Q: Which surface of the target does this antibody Fv cover?

A: The target is thiamine biosynthesis protein ThiS from Desulfovibrionaceae. The Fv covers a largely hydrophobic stretch of its strands, a neighbouring acidic patch and the glycine-rich tail. All structures and effects on binding described here come from computation, and none has been measured.

Q: The target sequence is: MDIVMNGKNVEVAGSASLLDLLELNGIDSDTVVIELNGQIIPSVEFDSVELNNGDHLEVLRFVGGG

The starting Fv, numbered sequentially along each chain, is: VH: QVQLVQSGAEVKKPGSSVKVSCKASGGTLSDSEVSWVRQAPGQGLEWMGWIVPELDYENYAQKFQGRVIITADESSNTAYMELNSLKSEDTAVYYCAKTPVDRITLYKTTELPLETIWGQGTMVTVSS VL: DIVLTQTPLSLPVSLGDQASISCRSSQSVVHSNGNQYLHWYLQKPGQSPKLLIYKVSNRASGVPDRFSGSGSGTDFTLKISRVEAEDLGVYFCSQLFSINSITFGAGTKLELK

In silico complex, binder last:
Amino acid sequence: MDIVMNGKNVEVAGSASLLDLLELNGIDSDTVVIELNGQIIPSVEFDSVELNNGDHLEVLRFVGGG
Amino acid sequence: QVQLVQSGAEVKKPGSSVKVSCKASGGTLSDSEVSWVRQAPGQGLEWMGWIVPELDYENYAQKFQGRVIITADESSNTAYMELNSLKSEDTAVYYCAKTPVDRITLYKTTELPLETIWGQGTMVTVSS
Amino acid sequence: DIVLTQTPLSLPVSLGDQASISCRSSQSVVHSNGNQYLHWYLQKPGQSPKLLIYKVSNRASGVPDRFSGSGSGTDFTLKISRVEAEDLGVYFCSQLFSINSITFGAGTKLELK
């Protein structure tokens, strides 16, 4: 599926939760803020929210890389 | 150069509120998190909460939940911290600190230097 | 909350000495991917804190190479190879295992003998 992540088009696996996306990409889920289609997703919901084709995702990490 | 300039010192009575401002110049708040950290006289640092101004999303340390309100006004490039129901133990220097947020990109790992910019601090004295 | 214990609380030195400051966490701060969000700050007298070291061992911009950080899990160390007058002040470690709970050590004062 194709999503827009931080303003860029990216291809992801066809059936993935937010937590799956983070874990597969080595992203520490306790260190990020996620907004999906204009809504903040609490970290406790990362494992139950699934991505769909055309989703707009903002993933902001609080640690290095500025 | 990015600078954070905080509002001036305040003297408050117990039970009142204080609102401290933190204005960024030479940069923007919209690409960062802004944390509020206090330091009581002769004591260490205590995190109060943060805001991500771009998302208008804040989080508070549990100790301050219900007493602190952190906001940001992107049009004035200013963050605010309001602490209510002041007690003498709230006497401290209050700092804002701005850190860039990392926008995660898939299939790439780029680590850039972490930069945290601190305001000059605002002394808040609570006395009866 | 994760408690960070710094030792010593006061470290008297002569200029040119090597200095070593310990930070111990009450639980491991290692994420499953190996990341450790443990940072060091210096607060000089009358100034706000400044970032020195992030993620255990990375020097912040403009920080001299006489500063180095090391450690893993629960035990972390900041070293200064040759203390200069501008290095005097209070050093804090901090941790960000979760963005919902950020804590600091009580500080180590580096001061002249």
């Amino acid at each position: 599926m194709d999503i827009v992540m931080n303003g860029k088009n990216v291809e992801v696996a066809g059936s993935a939760s937010l937590l799956d996306l983070l874990e597969l990409n080595g992203i520490d889920s306790d260190t990020v803020v996620i907004e999906l289609n204009g809504q903040i997703i609490p970290s406790v919901e990362f494992d139950s929210v699934e991505l769909n084709n055309g989703d707009h995702l903002e993933v902001l990490r609080f640690v290095g890389g500025g | 150069q990015v600078q954070l300039v905080q509002s001036g010192a305040e003297v408050k009575k117990p039970g009142s509120s204080v609102k401290v401002s933190c204005k960024a110049s030479g940069g923007t708040l919209s690409d960062s998190e802004v944390s509020w950290v206090r330091q009581a006289p002769g004591q260490g640092l205590e995190w109060m909460g943060w805001i991500v101004p771009e998302l208008d999303y804040e989080n508070y340390a549990q100790k301050f939940q219900g007493r602190v309100i952190i906001t940001a006004d992107e049009s004035s490039n200013t963050a605010y911290m309001e602490l209510n129901s002041l007690k003498s133990e709230d006497t401290a220097v209050y700092y804002c600190a701005k850190t860039p947020v990392d926008r995660i990109t898939l299939y790439k790992t780029t680590e850039l230097p972490l930069e945290t910019i601190w305001g000059q601090g605002t002394m808040v004295t609570v006395s009866s | 909350d994760i408690v960070l214990t710094q030792t010593p609380l006061s470290l008297p030195v002569s200029l040119g000495d090597q200095a070593s400051i310990s930070c111990r966490s009450s639980q491991s701060v290692v994420h499953s991917n190996g990341n450790q969000y443990l940072h060091w700050y210096l607060q000089k007298p009358g100034q706000s804190p400044k970032l020195l070291i992030y993620k255990v061992s990375n020097r912040a911009s403009g920080v001299p190479d006489r500063f180095s950080g090391s450690g893993s899990g629960t035990d972390f160390t900041l070293k200064i190879s040759r203390v200069e007058a501008e290095d005097l002040g209070v050093y804090f470690c901090s941790q960000l295992f979760s963005i919902n709970s950020i804590t600091f050590g009580a500080g180590t004062k580096l001061e002249l003998k």

What happens in the first step, light-chain I99P in CDR-L3?

A: It is predicted to destabilize the complex severely. The isoleucine makes a backbone hydrogen bond with target D30 and rests against T31 and F62, whereas proline only grazes D30. Proline's constrained ring and missing amide hydrogen probably suit this site poorly. The starting design remains the parent, the best design so far, on which each step builds.

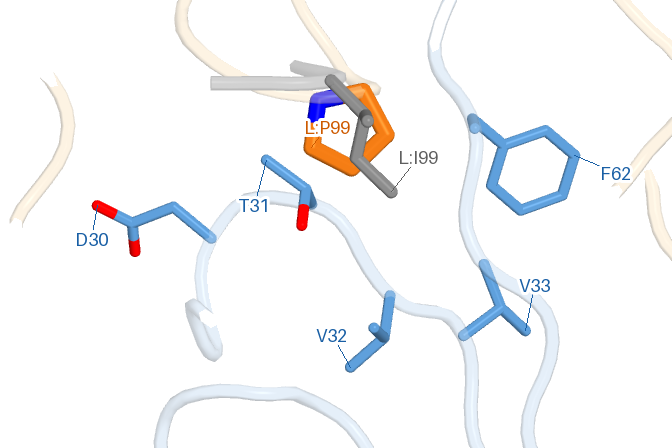
Light-chain I99P beside target D30, T31 and F62, with the old side chain gray, the new one orange and target residues blue. Each close-up shows one of several predicted models, with close polar atoms joined by dashes; a bond that most other predictions lack is treated as absent in the text.

Q: What about heavy-chain L114M in CDR-H3 with light-chain I99T?

A: The pair is predicted to destabilize the complex. Methionine adds target V63 to the existing G64 contact, and threonine keeps the isoleucine's partners, so the contacts don't explain the loss. A smaller, polar side chain may suit target F62 less well, but neither change is isolated.

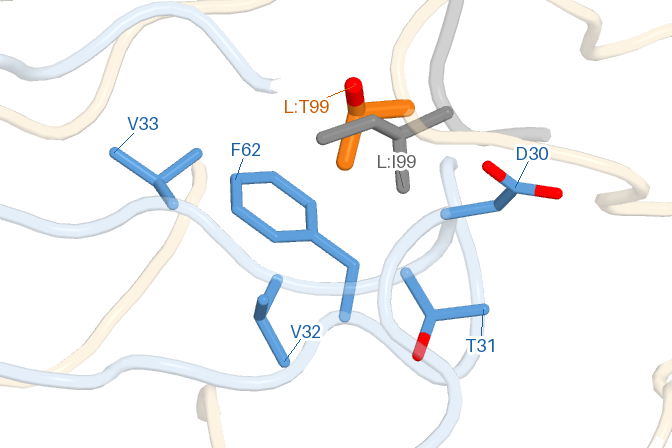
Light-chain I99T near target D30, T31 and F62.

Q: And heavy-chain Y57R in CDR-H2 with I104F in CDR-H3?

A: Destabilization is predicted here too. Arginine keeps the tyrosine's contact with target I40 but loses V33. The isoleucine nestles among target M5, I27, V59 and R61, with backbone hydrogen bonds to N6 and V59; phenylalanine holds none of these. Its ring may be too bulky, though either change could contribute.

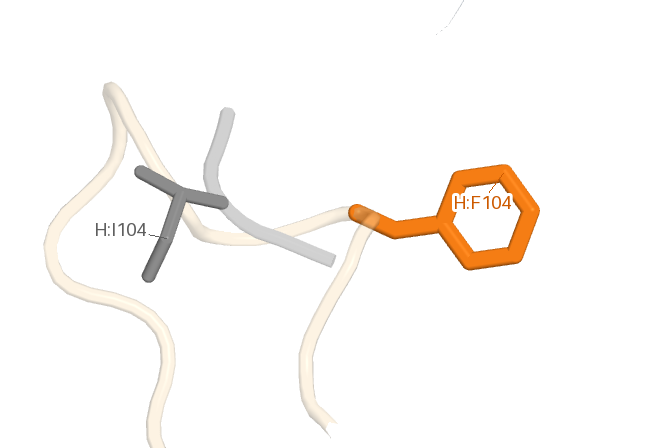
Heavy-chain I104F, with the old binder laid onto the new pose.

Q: What does light-chain H31K do in CDR-L1?

A: It is predicted to stabilize the complex, and this design becomes the parent. Histidine touches only target D28, while lysine also reaches T31 and forms a salt bridge with D30. Neighbouring light-chain S32 gains hydrogen bonds to target D28. A flexible side chain may fit this patch better than the ring.

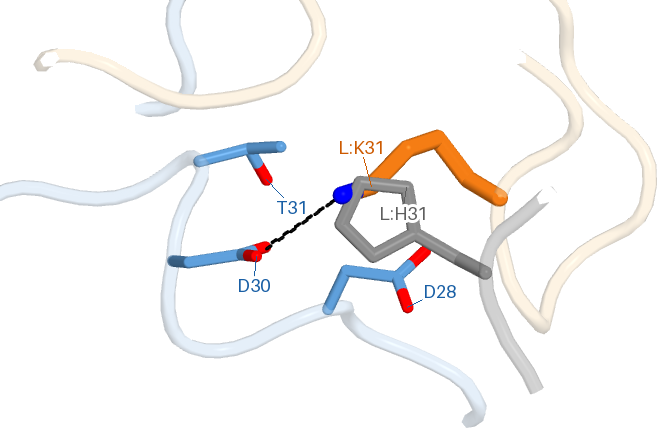
Light-chain H31K beside target D28, D30 and T31.

Q: How do heavy-chain T99I and D102I fare in CDR-H3?

A: Predicted stability is about the same, so the parent stays. Position 99 goes from skimming the target's tail to resting on G66. Position 102 keeps its backbone hydrogen bond with target R61 but trades the salt bridge for contact with V63. Gains and losses may cancel.

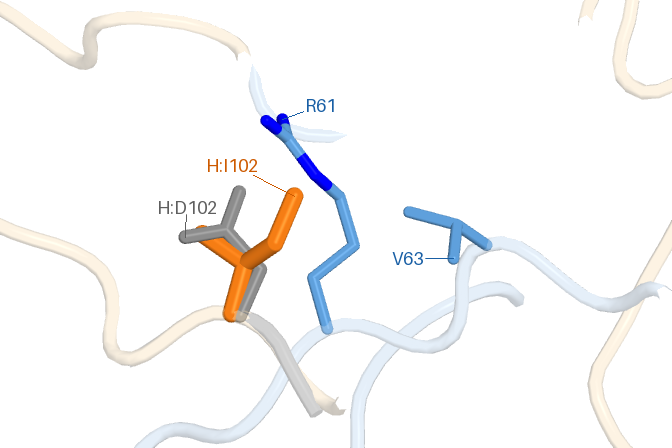
Heavy-chain D102I with target R61 and V63.

Q: What of heavy-chain V101D with Y107N, in the same loop?

A: They are predicted to destabilize the complex greatly. Valine lies against target L60, while aspartate finds no lasting partner; position 107 is marginal before and after. Heavy-chain D102 also loses its salt bridge to target R61. Placing a charge beside a leucine is a plausible cost, though the two changes cannot be separated.

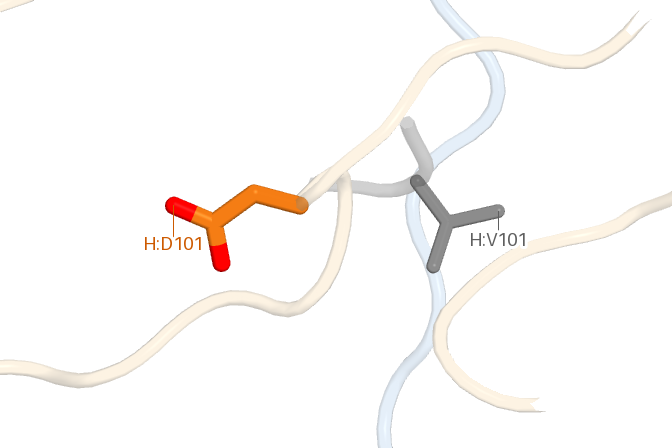
Heavy-chain V101D, with the old binder superimposed on the new pose.

Q: And light-chain S32L in CDR-L1?

A: The prediction is essentially unchanged, and serine stays. Leucine keeps the backbone hydrogen bond to target D28 and replaces the side-chain one with packing, while light-chain K31 loses touch with target T31. The hydroxyl appears dispensable.

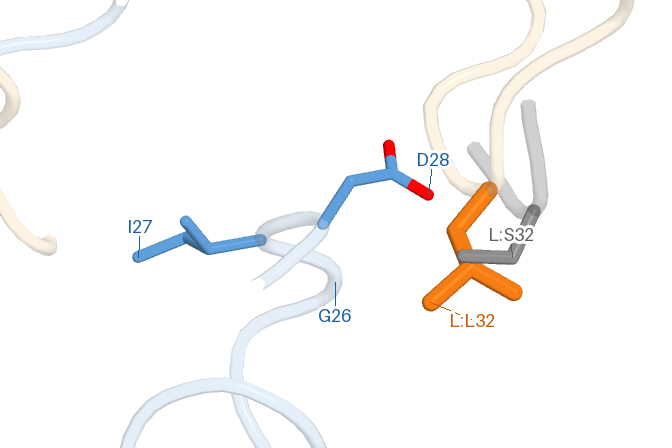
Light-chain S32L near target G26, I27 and D28.

Q: What follows from heavy-chain R103K in CDR-H3 with light-chain I99T?

A: This step is predicted to destabilize the complex. Lysine touches target N6, giving up arginine's salt bridge with E58 and contact with L60. Threonine keeps the isoleucine's partners and adds target V32 and V33. Both steps containing I99T fare worse, which casts suspicion on it without isolating it.

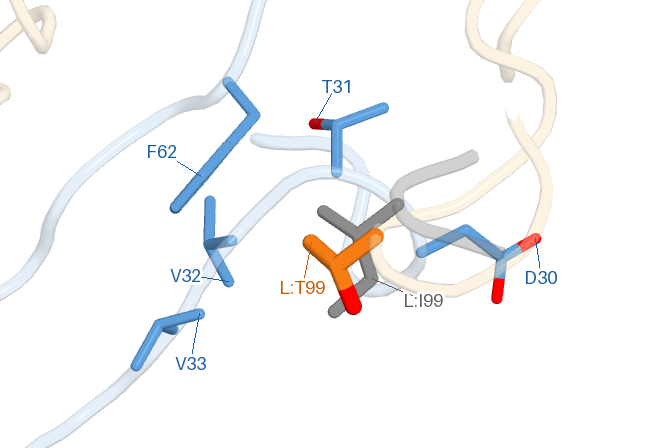
Light-chain I99T among target D30, T31, V32, V33 and F62.

Q: What does light-chain K31L do?

A: It leaves predicted stability about level, so lysine is retained. Leucine still contacts target D28 and T31 but cannot form the D30 salt bridge. That suggests the earlier gain over histidine owes more to shape than to charge.

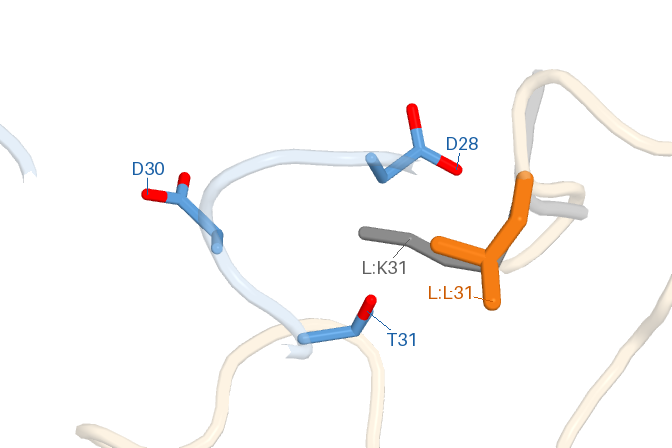
Light-chain K31L beside target D28, D30 and T31.

Q: How about heavy-chain E33D in CDR-H1 with light-chain I99V?

A: Together they are predicted to destabilize the complex. Both shortened side chains still reach target F62, and valine retains D30 and T31 while adding V32. The contacts offer no clear cause.

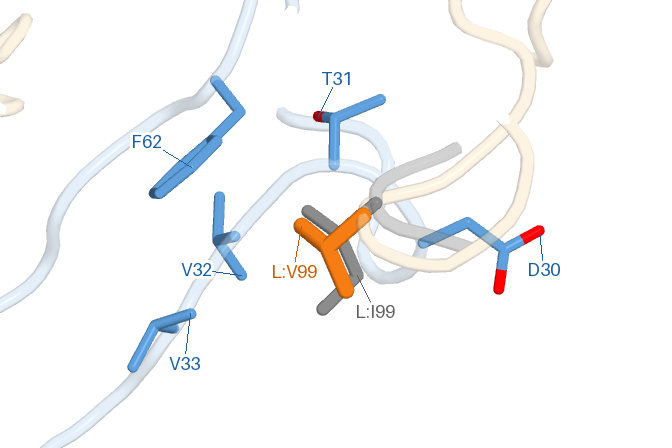
Light-chain I99V near target D30, T31, V32 and F62.

Q: And light-chain I99V alone?

A: By itself it is also predicted to destabilize the complex. Valine again keeps the backbone hydrogen bond and the isoleucine's partners, although heavy-chain L55 loses target E35 and I40. Isoleucine's extra carbon may fill the space by target T31 and F62 better, which would fit the threonine and proline results too.

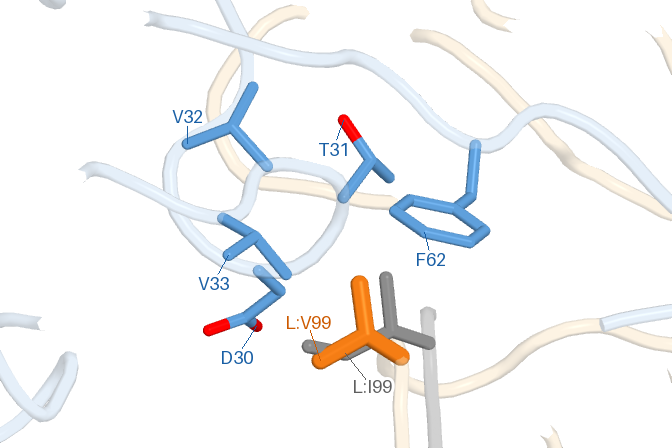
Light-chain I99V with target D30 through V33 and F62.

Q: What happens with heavy-chain D102E and R103K?

A: The pair is predicted to stabilize the complex, and both changes enter the parent. Glutamate preserves the backbone hydrogen bond and salt bridge with target R61 and also reaches V63. Lysine loses the bridge to target E58 but keeps L60 and adds N6. The longer acid may help by spanning two partners, but the credit belongs to the pair.

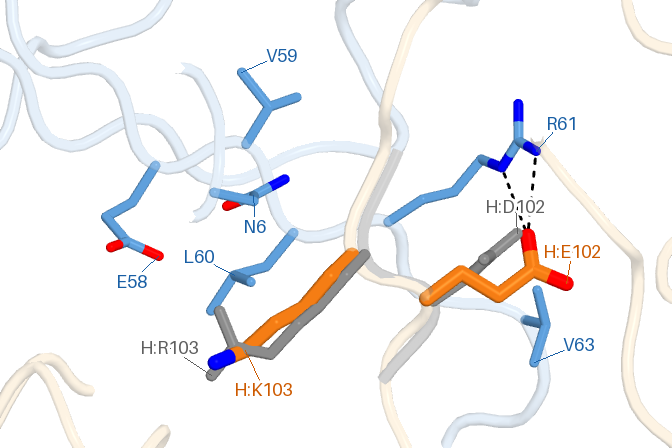
Heavy-chain D102E and R103K with target N6, E58, L60, R61 and V63.

Q: And heavy-chain L106I, further along CDR-H3?

A: No appreciable shift in stability is predicted, and leucine stays. Both isomers sit against target M5, V10, L21 and N25, so this mostly hydrophobic patch seems to accept either branching pattern.

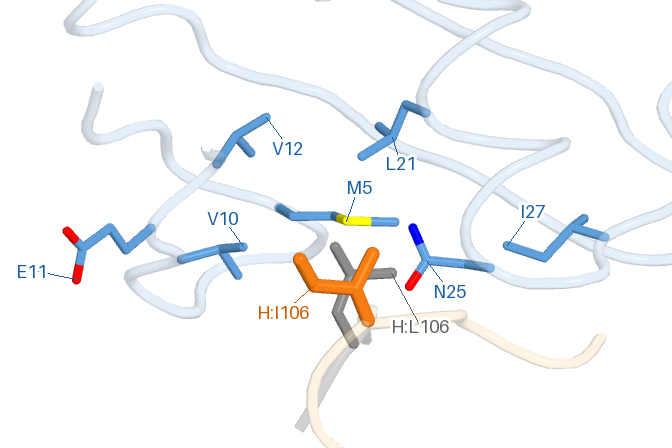
Heavy-chain L106I beside target M5, V10, L21 and N25.

Q: What about heavy-chain T105D, next door?

A: This change is predicted to stabilize the complex and is carried into the parent. Threonine only brushes target M5, N6 and K8, whereas aspartate forms a salt bridge with K8. Giving a loosely engaged position a complementary charge probably explains the gain.

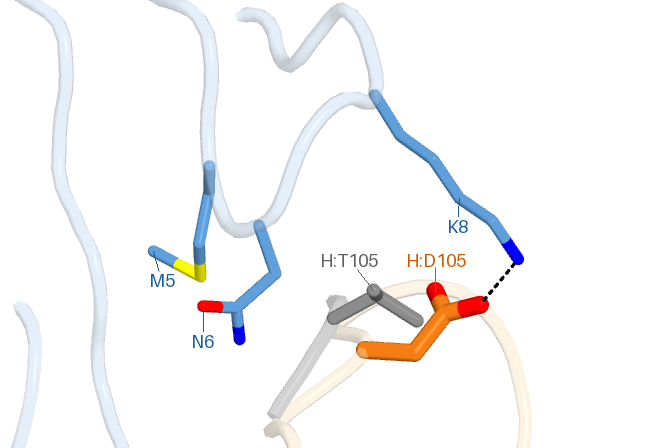
Heavy-chain T105D near target M5, N6 and K8.

Q: How does heavy-chain L55F in CDR-H2 fare alongside heavy-chain L114M?

A: The complex is predicted to be about as stable as before, so neither is kept. Phenylalanine adds target V33 and E58 to leucine's E35, I40 and L60, and methionine adds G64 to V63. The wider contact brings no evident benefit.

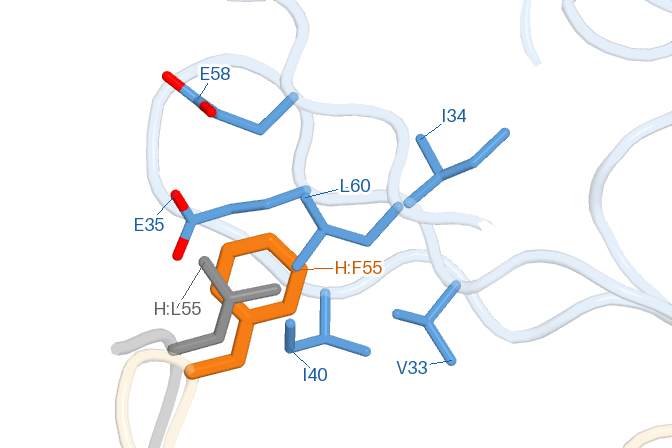
Heavy-chain L55F among target V33, E35, I40, E58 and L60.

Q: And heavy-chain L55F on its own?

A: Again the predicted effect is neutral. The ring makes the same added contacts, while heavy-chain I104 loses target M5. The site apparently has room for an aromatic residue without rewarding it.

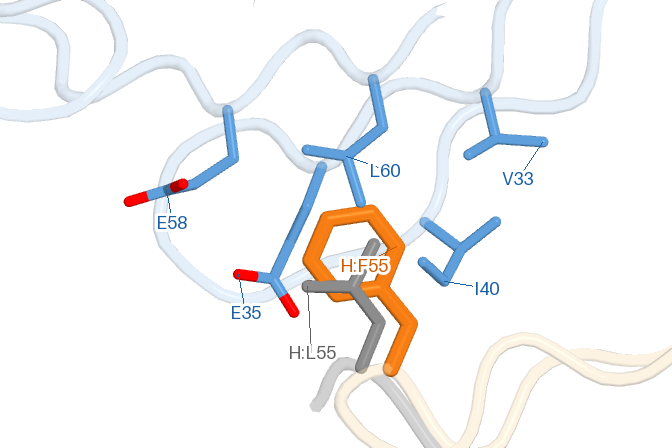
Heavy-chain L55F beside target V33, E35, I40, E58 and L60.

Q: What about heavy-chain L106I combined with L114M?

A: Predicted stability hardly moves, and the parent stands. Isoleucine matches leucine's contacts with target M5, V10 and N25, and methionine again touches V63 and G64. Both positions seem tolerant of similar hydrophobic residues.

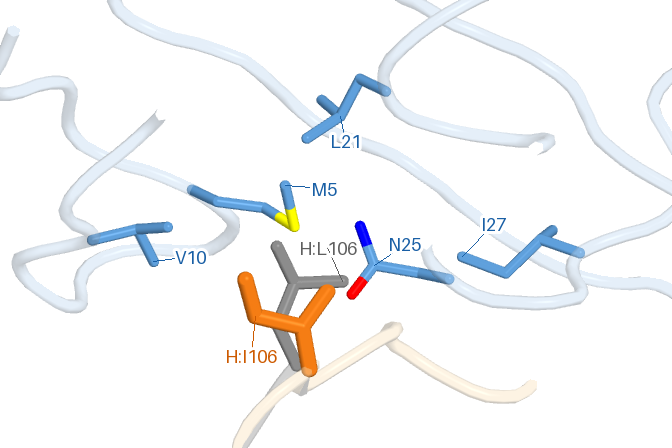
Heavy-chain L106I near target M5, V10 and N25.

Q: Which design is best overall?

A: The one carrying light-chain H31K and heavy-chain D102E, R103K and T105D. Together these are predicted to stabilize the complex greatly relative to the start, and the interface is modelled with confidence.

Its sequence is: VH: QVQLVQSGAEVKKPGSSVKVSCKASGGTLSDSEVSWVRQAPGQGLEWMGWIVPELDYENYAQKFQGRVIITADESSNTAYMELNSLKSEDTAVYYCAKTPVEKIDLYKTTELPLETIWGQGTMVTVSS VL: DIVLTQTPLSLPVSLGDQASISCRSSQSVVKSNGNQYLHWYLQKPGQSPKLLIYKVSNRASGVPDRFSGSGSGTDFTLKISRVEAEDLGVYFCSQLFSINSITFGAGTKLELK

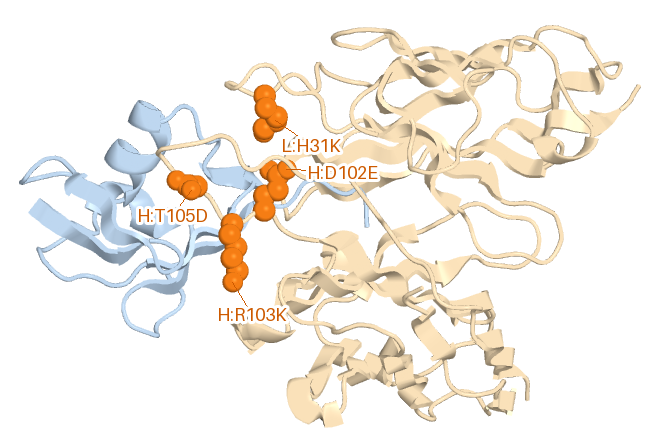
The whole final complex, with the target pale blue, the binder pale orange and side chains that differ from the start as orange spheres.

Q: So what does this target want from a binder?

A: The predictions favor hydrophobic packing secured by backbone hydrogen bonds. Isoleucine is preferred at light-chain 99, against target D30, T31 and F62. Heavy-chain I104 along target V59 and heavy-chain V101 on target L60 also look worth keeping, though that evidence comes from paired changes. Heavy-chain W50 and V52, never varied, help enclose target F62.

Around this core, they favor aspartate at heavy-chain 105 facing target K8, and glutamate at heavy-chain 102 facing target R61, accompanied by lysine at heavy-chain 103. Light-chain 31 does better with lysine than histidine, and leucine serves about equally. Leucine suffices at heavy-chain 55, 106 and 114.

They disfavor proline or a smaller side chain at light-chain 99 and, less certainly, an aromatic ring at heavy-chain 104 or an acid at heavy-chain 101.